# Designing a minibinder against a PadR-family transcription regulator

How can a helix cover exposed aromatic rings while also satisfying the charges around them? That is the problem posed by our target, the transcription regulator PadR N-terminal domain-containing protein. Its largely helical binding site mixes tyrosines and a phenylalanine with lysines, arginine and glutamate. All structures here are computed, so every effect on binding is a prediction and not a measurement.

Target sequence: MTEISSDILRGYTDLIILYILYETPSYGYEISKTITEISQEKLIMKETTLYSAFKRLEKSNYIESFKSEKEDRSRRTYYRITDNGKKYYLEKTKEWDLTKQIIEKFII

Starting binder, 63 residues: SPSSSERRRELEEALDFLLDWYEDYFEELRRRGLPPSPADREAIRRRSIEVFLELFAAILADA

Here is the predicted structure of the unmutated complex.
């Protein structure tokens, strides 16, 4: 078994993005590459999926965007997690831990 | 419903995200010594159209 249903992973898109942004701001392509690396290529997020998630997370005030002119990219859009986003992330990780505990009781 | 200037700004933001994404992708190809392919140019064109259609549909649904 080497594949995970995309429907299952789709429900965790926001959590995964918030994890990557938890400590450090990042930008779209870098986030996508990090997801691919961490998942060992088992989860590949396309630009449309990421953009839709960023808009959803911004609307919920879990992330915010800003422009960086400091380095080699004068107007690149970066994203950072908000305090509300951090609270939401931690809530969802606790919810996941409970979900794991419950479901494992029903696996042979 | 958003004004026409708000709808234009939203479309521009979506396009900027798409363009930044592919600039970074092509920069990574360059660093690895890999050439861009004709398929890469077509992918940008198709994704640009998809972004327009997605935002256009959202704008029409709000009108």
């Amino acid at each position: 078994m080497t594949e995970i249903s995309s429907d299952i992973l789709r429900g965790y898109t926001d959590l995964i993005i918030l994890y990557i942004l938890y400590e450090t701001p990042s930008y779209g392509y870098e986030i996508s590459k990090t997801i691919t690396e961490i998942s060992q290529e088992k989860l590949i997020m396309k630009e449309t999926t990421l953009y839709s998630a960023f808009k959803r997370l911004e609307k919920s005030n879990y992330i915010e965007s800003f422009k960086s002119e400091k380095e080699d990219r004068s107007r690149r859009t970066y994203y950072r997690i908000t305090d509300n986003g951090k609270k939401y992330y931690l809530e969802k990780t606790k919810e996941w831990d409970l979900t794991k505990q419950i479901i494992e009781k029903f696996i042979i | 419903s958003p004004s026409s200037s708000e709808r234009r700004r939203e479309l521009e933001e979506a396009l900027d995200f798409l363009l930044d994404w592919y600039e970074d992708y092509f920069e990574e190809l360059r660093r690895r010594g890999l050439p861009p392919s004709p398929a890469d140019r077509e992918a940008i064109r198709r994704r640009s159209i998809e972004v327009f259609l997605e935002l256009f549909a959202a704008i029409l649904a709000d009108a």

The binder's first helix supplies most of the initial contacts, and its second helix reaches target E47. Each variant is compared with the parent, meaning the best design so far. Substitutions always refer to the binder.

## 1. W21F/E28D

Binder W21 lies against target G28, Y29, S32, K46, E47 and L50, while binder E28 packs and hydrogen-bonds with target Y29. The variant outperforms the starting design in silico and becomes the parent.

F21 gives up target K46 and L50 but holds the rest. D28 keeps its Y29 contacts and adds a salt bridge to target K33. The shorter acid may place its charge better, though either substitution could account for the gain.

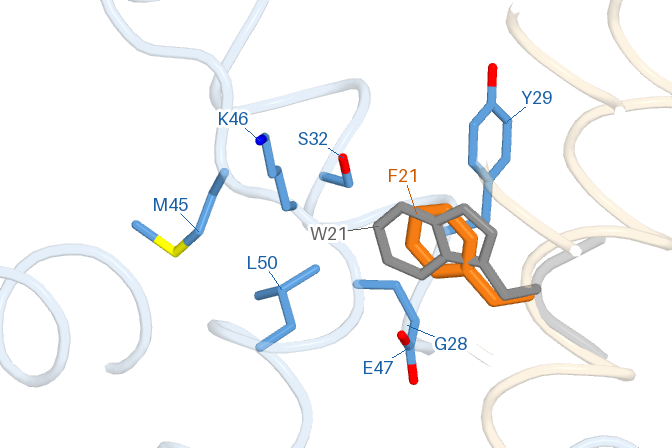
W21F near target G28, Y29, S32 and E47, with the old side chain gray, the new one orange and target residues blue. Throughout, dashed lines are the polar contacts of just the one model drawn; the discussion ignores those that don't recur across predictions.

## 2. A14L/F21E/D24Y

In the first helix, A14 packs on target Y51 and makes a backbone hydrogen bond to it, F21 covers target G28, Y29, S32 and E47, and D24 rests on target Y27 and Y29 while pairing with R76. These substitutions are predicted to be strongly deleterious.

No reliable pose emerges. Plausibly, E21 brings unwelcome negative charge toward target E47, while Y24 cannot replace a salt bridge.

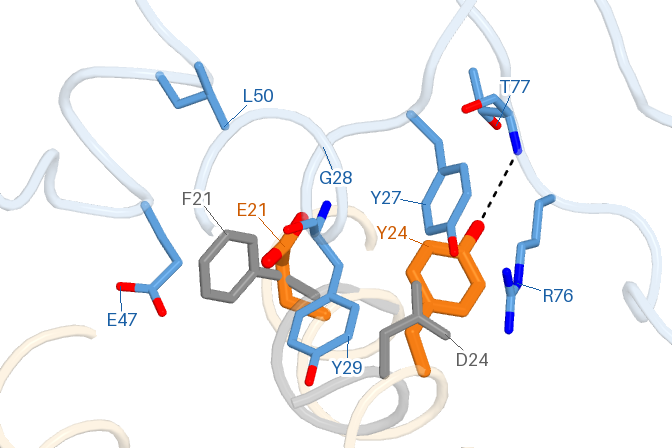
F21E and D24Y with target Y27, Y29, E47 and R76.

## 3. F17H/F21R/R47L

Binder F17 contacts target G28, E47, Y51 and F54, one helical turn from F21. Binder R47, in the second helix, pairs with target E47 and touches T48. The variant underperforms badly in silico.

Its placement is too uncertain to assign contacts. Making both phenylalanines polar probably undermines the hydrophobic center, and leucine cannot form the salt bridge.

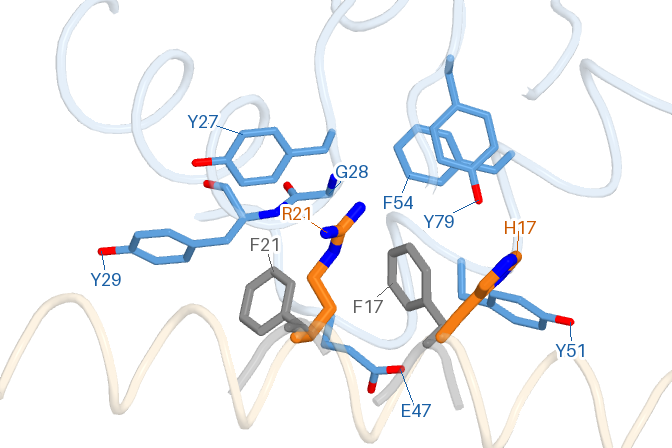
F17H and F21R overlaid on the parent's pose, beside target G28, Y29, E47, Y51 and F54.

## 4. E23Q/D24I/D28V

Binder E23 has no steady partner, whereas D24 and D28 pair with target R76 and K33 and both touch Y29. Predicted binding weakens sharply.

The model settles on no dependable arrangement. Losing both salt bridges is a likely cause, and β-branched isoleucine and valine also tend to suit helices poorly.

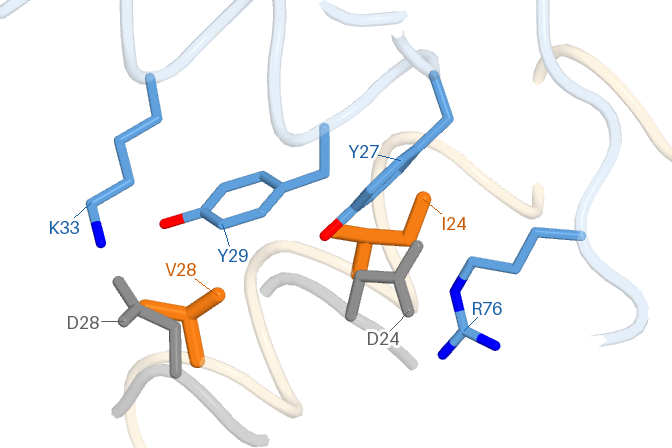
D24I and D28V superimposed on the parent's pose, near target Y27, Y29, K33 and R76.

## 5. E13Q/F21L/D24R

Binder E13 pairs with target K55 and D24 with target R76, with F21 between them over target G28 and Y29. By the score, the variant is far inferior.

Here too the pose is unresolved. Arginine could repel target R76, while the other substitutions remove a charge and an aromatic ring.

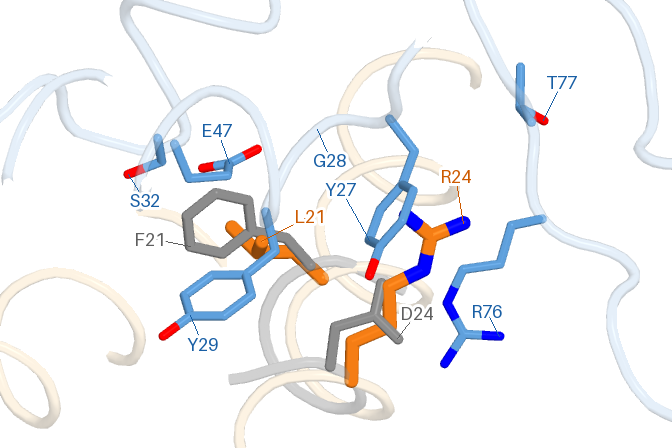
F21L and D24R placed on the parent's pose, with target G28, Y29, E47 and R76.

## 6. L15A/F17Y

Binder L15 makes no lasting target contact, while F17 sits among target G28, E47, Y51 and F54. The modelled interface deteriorates.

Y17 keeps the same neighbors, and binder R47 loses its contact with target T48. The contacts explain little. Burying a hydroxyl may be costly, or L15 may help support the binder's fold.

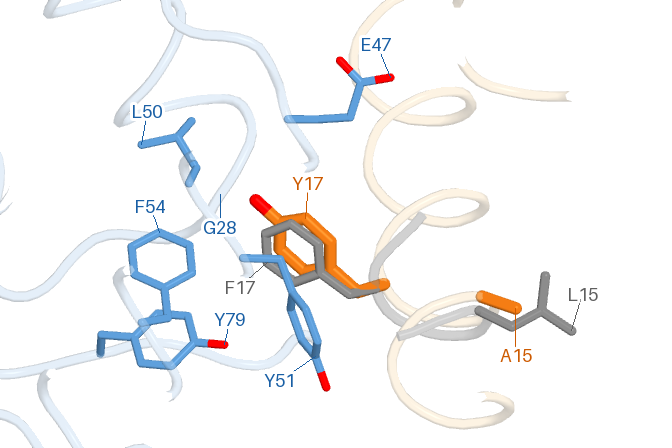
F17Y and L15A, shown with target G28, E47, Y51 and F54.

## 7. E13F/A14V/F17G

All three positions face one target helix: binder E13 pairs with K55, and binder A14 and F17 both touch Y51. The combination is predicted to be neutral, and the parent is retained.

The pose shifts. F13 packs on target Y51, F54 and K55, V14 on T48, Y51 and S52, and the backbone of G17 hydrogen-bonds to Y51. Binder F21 also reaches target Y51, while D28 loses its salt bridge. The new ring seems to take over part of F17's role, suggesting that this patch can be covered in more than one way.

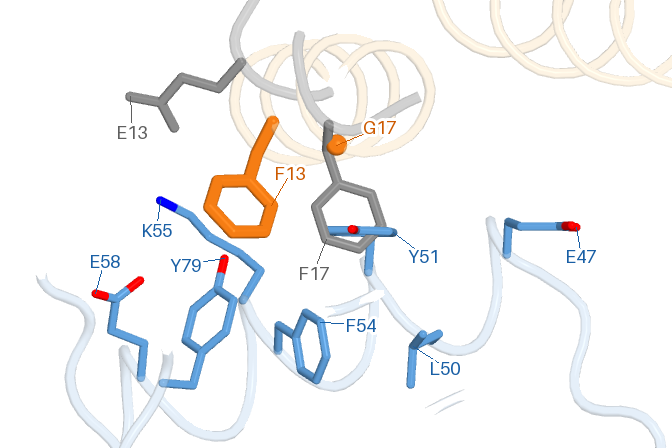
F17G and E13F with target E47, Y51, F54 and K55.

## 8. E10W/A14F/F17H

Binder E10 only grazes target Y51, which A14 and F17 contact directly. This variant underperforms the parent in silico.

W10 and F14 both pack on target Y51, but position 14 loses its backbone hydrogen bond. H17 touches target Y51 and F54 and hydrogen-bonds to the E47 backbone, leaving G28. Extra rings apparently fail to make up for these altered contacts.

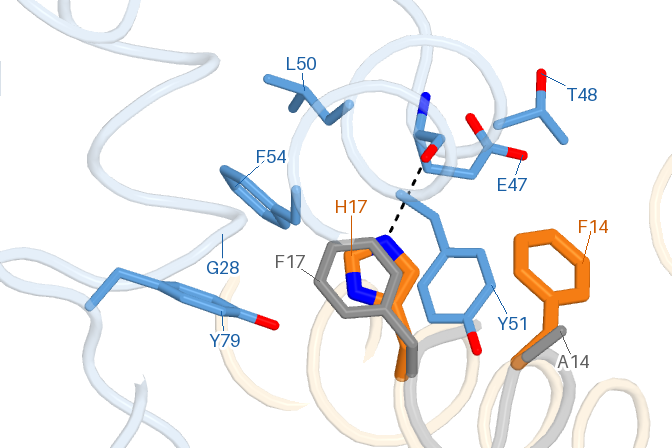
F17H and A14F beside target G28, E47, T48, Y51 and F54.

## 9. E13A/D24K

Binder E13 and D24 form salt bridges toward opposite ends of the site, with target K55 and R76. The substitutions are predicted to weaken binding greatly.

A13 merely brushes target Y51. K24 still packs on target Y27 and Y29 but puts positive charge beside R76, which now pairs with binder D20. That new bridge seems insufficient to offset the lost pairs and the repulsion.

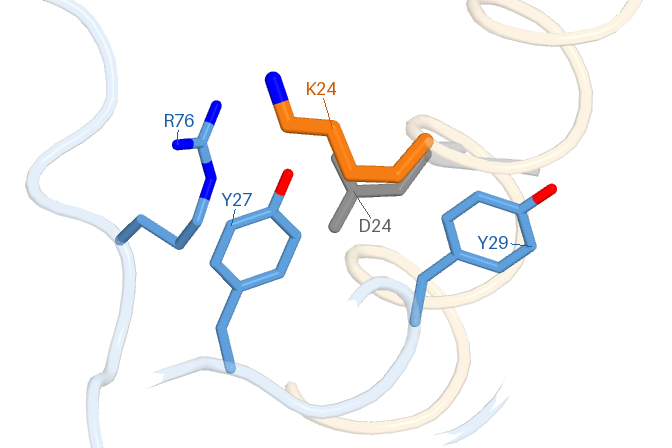
D24K with target Y27, Y29 and R76.

## 10. S1G/E12R/V51A

Binder S1 is at the N-terminus, E12 in the first helix and V51 in the second, and none consistently touches the target. The modelled interface improves, making this variant the parent.

A51 lightly touches target E47 and T48. Hydrogen bonds appear from binder Y22 to target E47 and from binder E54 to target T48, although binder R47 nears the like charge of target K46. Alanine may let the second helix settle closer, but its contribution is not isolated.

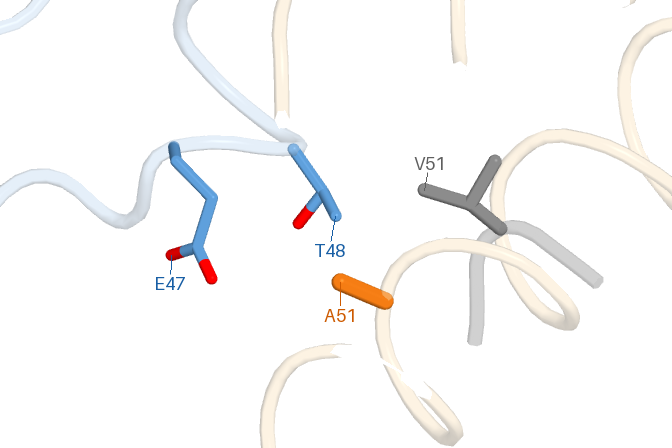
V51A near target E47 and T48, with the two binders superimposed.

## 11. R32E/A51R

Binder R32 has only marginal contact with target K33, as does binder A51 with target E47 and T48. The pair is predicted to be highly deleterious.

E32 forms no salt bridge. R51 pairs with target E47 and packs on T48, but it also approaches K46, and binder L18 loses contact with E47. Bulk and repulsion may outweigh the added ion pair.

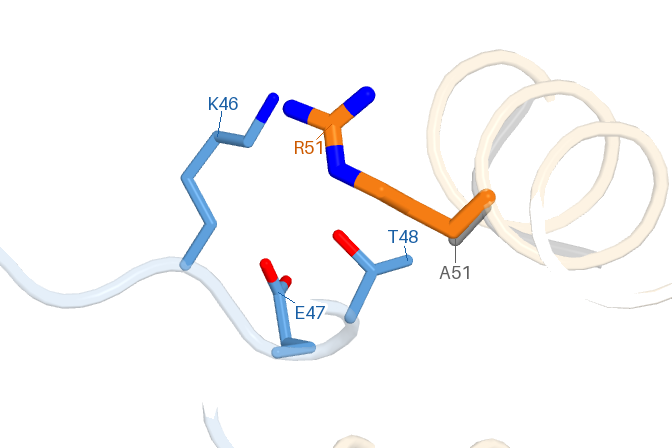
A51R beside target K46, E47 and T48.

## 12. E13Y/A14W

Binder E13 pairs with target K55, and neighboring A14 lies against target Y51. In silico, the variant falls far short of the parent.

Y13 scarcely reaches target Y51. W14 preserves alanine's contacts without adding partners, and binder E54 lets go of target T48. Unlike in variant 7, the salt bridge is surrendered for little new packing, which may explain the difference.

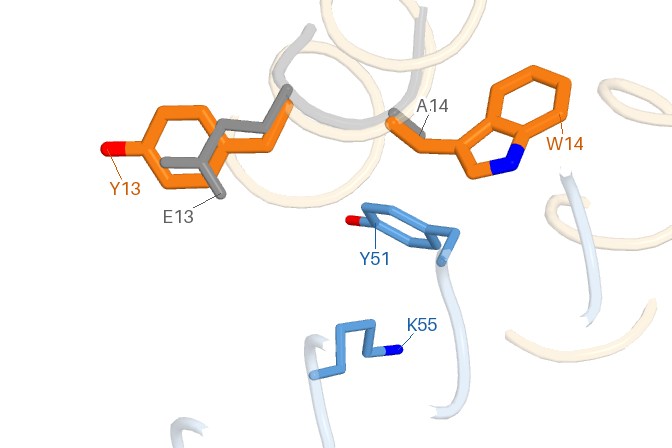
A14W and E13Y with target Y51 and K55.

## 13. E13S/E23Q/A51I

Binder E13 holds the salt bridge to target K55, E23 has no regular contact, and A51 skims target E47 and T48. The variant is inferior by the score.

S13 hydrogen-bonds to target Y51, while Q23 and I51 find no steady partners. Both hydrogen bonds gained in variant 10 disappear, consistent with a preference for a small residue at binder position 51. The missing salt bridge may also matter.

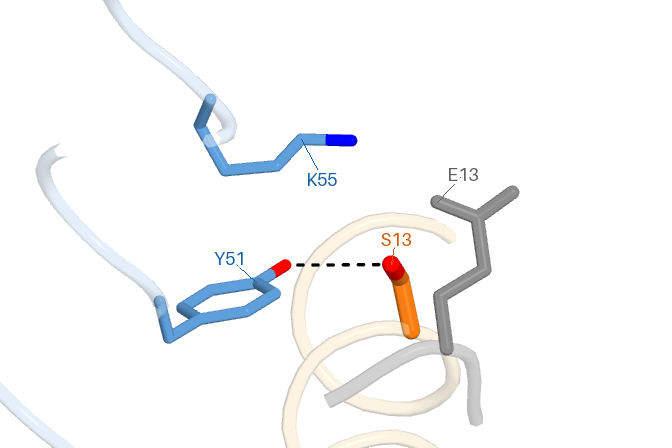
E13S near target Y51 and K55.

## 14. F21L/L55V

Binder F21 spans target G28, Y29, S32 and E47, and binder L55, in the second helix, packs on target T48 and Y51. The modelled interface deteriorates severely.

L21 retains only target Y29 and E47, and V55 only Y51. Binder F17 trades target G28 and E47 for L50, and A14 loses its backbone hydrogen bond. Shrinking both side chains probably loosens packing across the site.

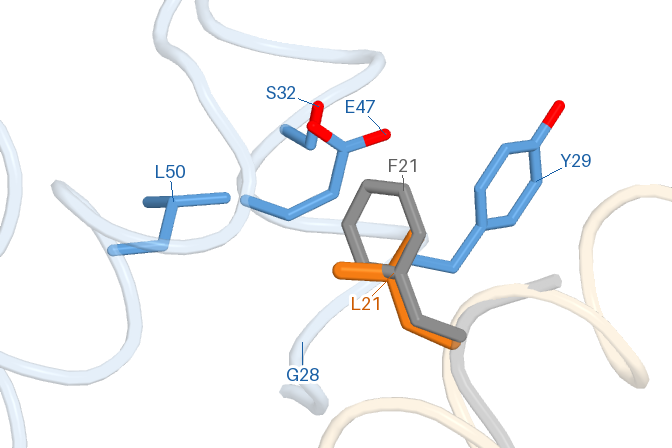
F21L with target G28, Y29, S32, E47 and L50.

## 15. L18I/E23D

Binder L18 packs against target E47, while E23, also in the first helix, has no stable target contact. The substitutions are predicted to strengthen binding, and the variant becomes the parent.

Neither I18 nor D23 steadily touches the target, so direct contacts do not explain the gain. A subtle change in the binder's own packing is possible.

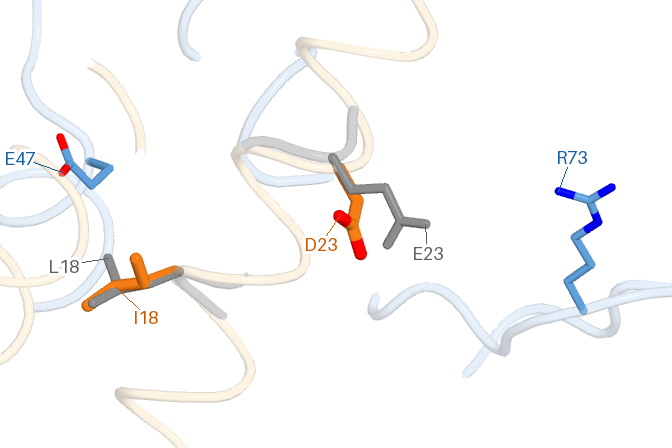
L18I and E23D, shown with target E47 and R73.

## 16. D24Q/D28Q

Binder D24 and D28 both contact target Y29 and pair with R76 and K33, respectively. The variant is predicted to bind much more weakly.

No trustworthy pose is found. Glutamine is polar and comfortable in helices, so this result, taken with variant 4, suggests that negative charge matters at one or both positions.

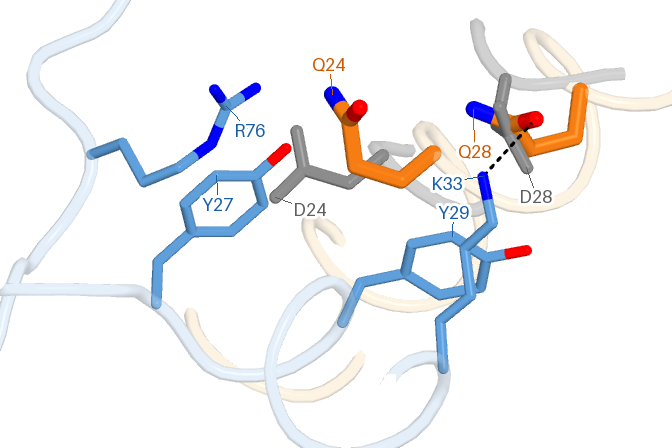
D24Q and D28Q with target Y27, Y29, K33 and R76.

## 17. F17Y/F21W/I49G

Binder F17 and F21 cover the target from Y51 and F54 across G28 to Y29, while binder I49 makes no persistent contact. The variant underperforms in silico.

W21 has the same partners as phenylalanine. Y17 hydrogen-bonds to the backbone of target E47 but leaves G28. The hydroxyl may displace the ring, and glycine could destabilize the second helix.

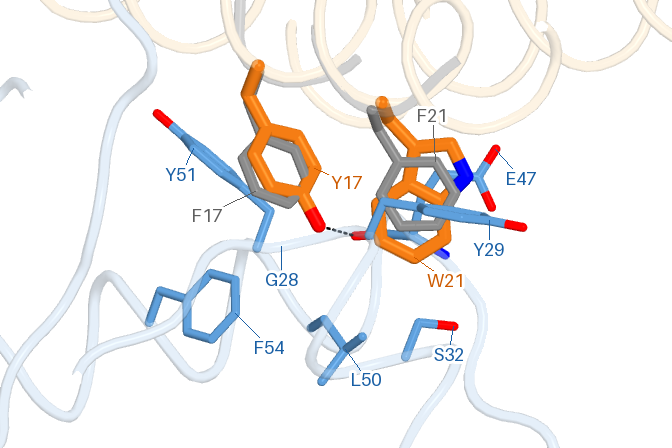
F17Y and F21W among target G28, Y29, E47, Y51 and F54.

## 18. E13N/D24H

Binder E13 and D24 supply the countercharges for target K55 and R76. Replacing them is predicted to be deleterious.

N13 hardly contacts target Y51. H24 keeps the packing on target Y27 and Y29 and hydrogen-bonds to R76. The penalty is smaller than in variant 9, perhaps because a largely neutral histidine avoids lysine's repulsion.

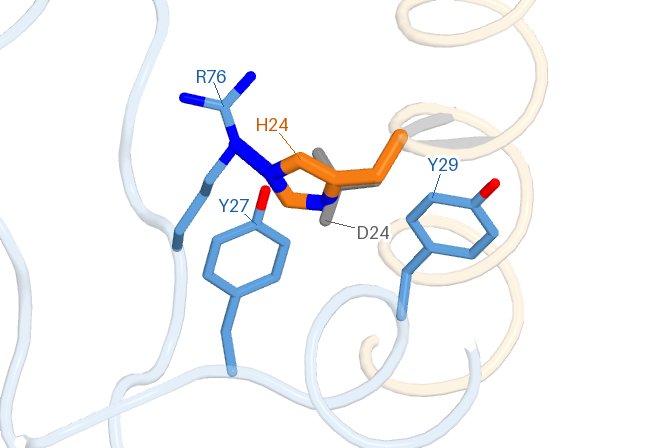
D24H beside target Y27, Y29 and R76.

## The best design and what the target wants

Variant 15 is the best overall, far superior to the start by the score and with a confidently modelled interface. It carries S1G/E12R/L18I/W21F/E23D/E28D/V51A.

Final sequence: GPSSSERRRELREALDFILDFYDDYFEDLRRRGLPPSPADREAIRRRSIEAFLELFAAILADA

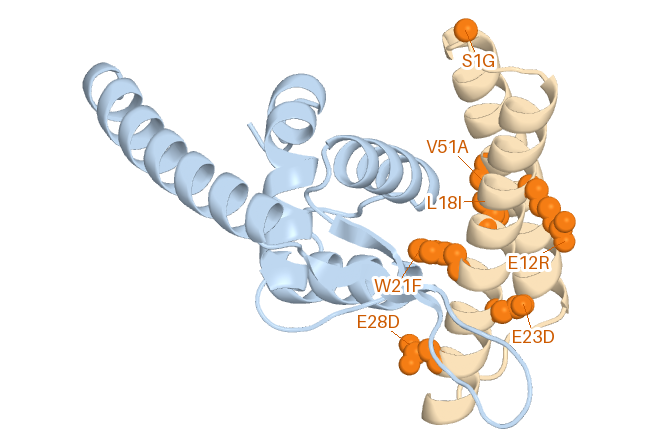
The final complex, with the target pale blue, the binder pale orange and side chains that differ from the start as orange spheres.

Because substitutions come in groups, the lessons for single positions are inferences. The predictions favor an aromatic center flanked by acids. Binder F17 and F21 cover target G28 and its surroundings, small A14 sits against target Y51, and binder Y22 and Y25 contact target E47 and Y29. Binder E13, D24 and D28 meet target K55, R76 and K33, and every variant that replaces D24 scores lower. Relocating a ring from position 17 to 13 is tolerated in one shifted pose, without a gain.

On the binder's second helix, the predictions favor a small residue at 51, alongside R47 pairing with target E47, E54 hydrogen-bonding to target T48, and L55 packing on target T48 and Y51. They argue against charged or aliphatic replacements at binder position 21, polar rings at 17, bulky residues at 14 and 51, and removing or reversing the negative charges that face the target's basic rim.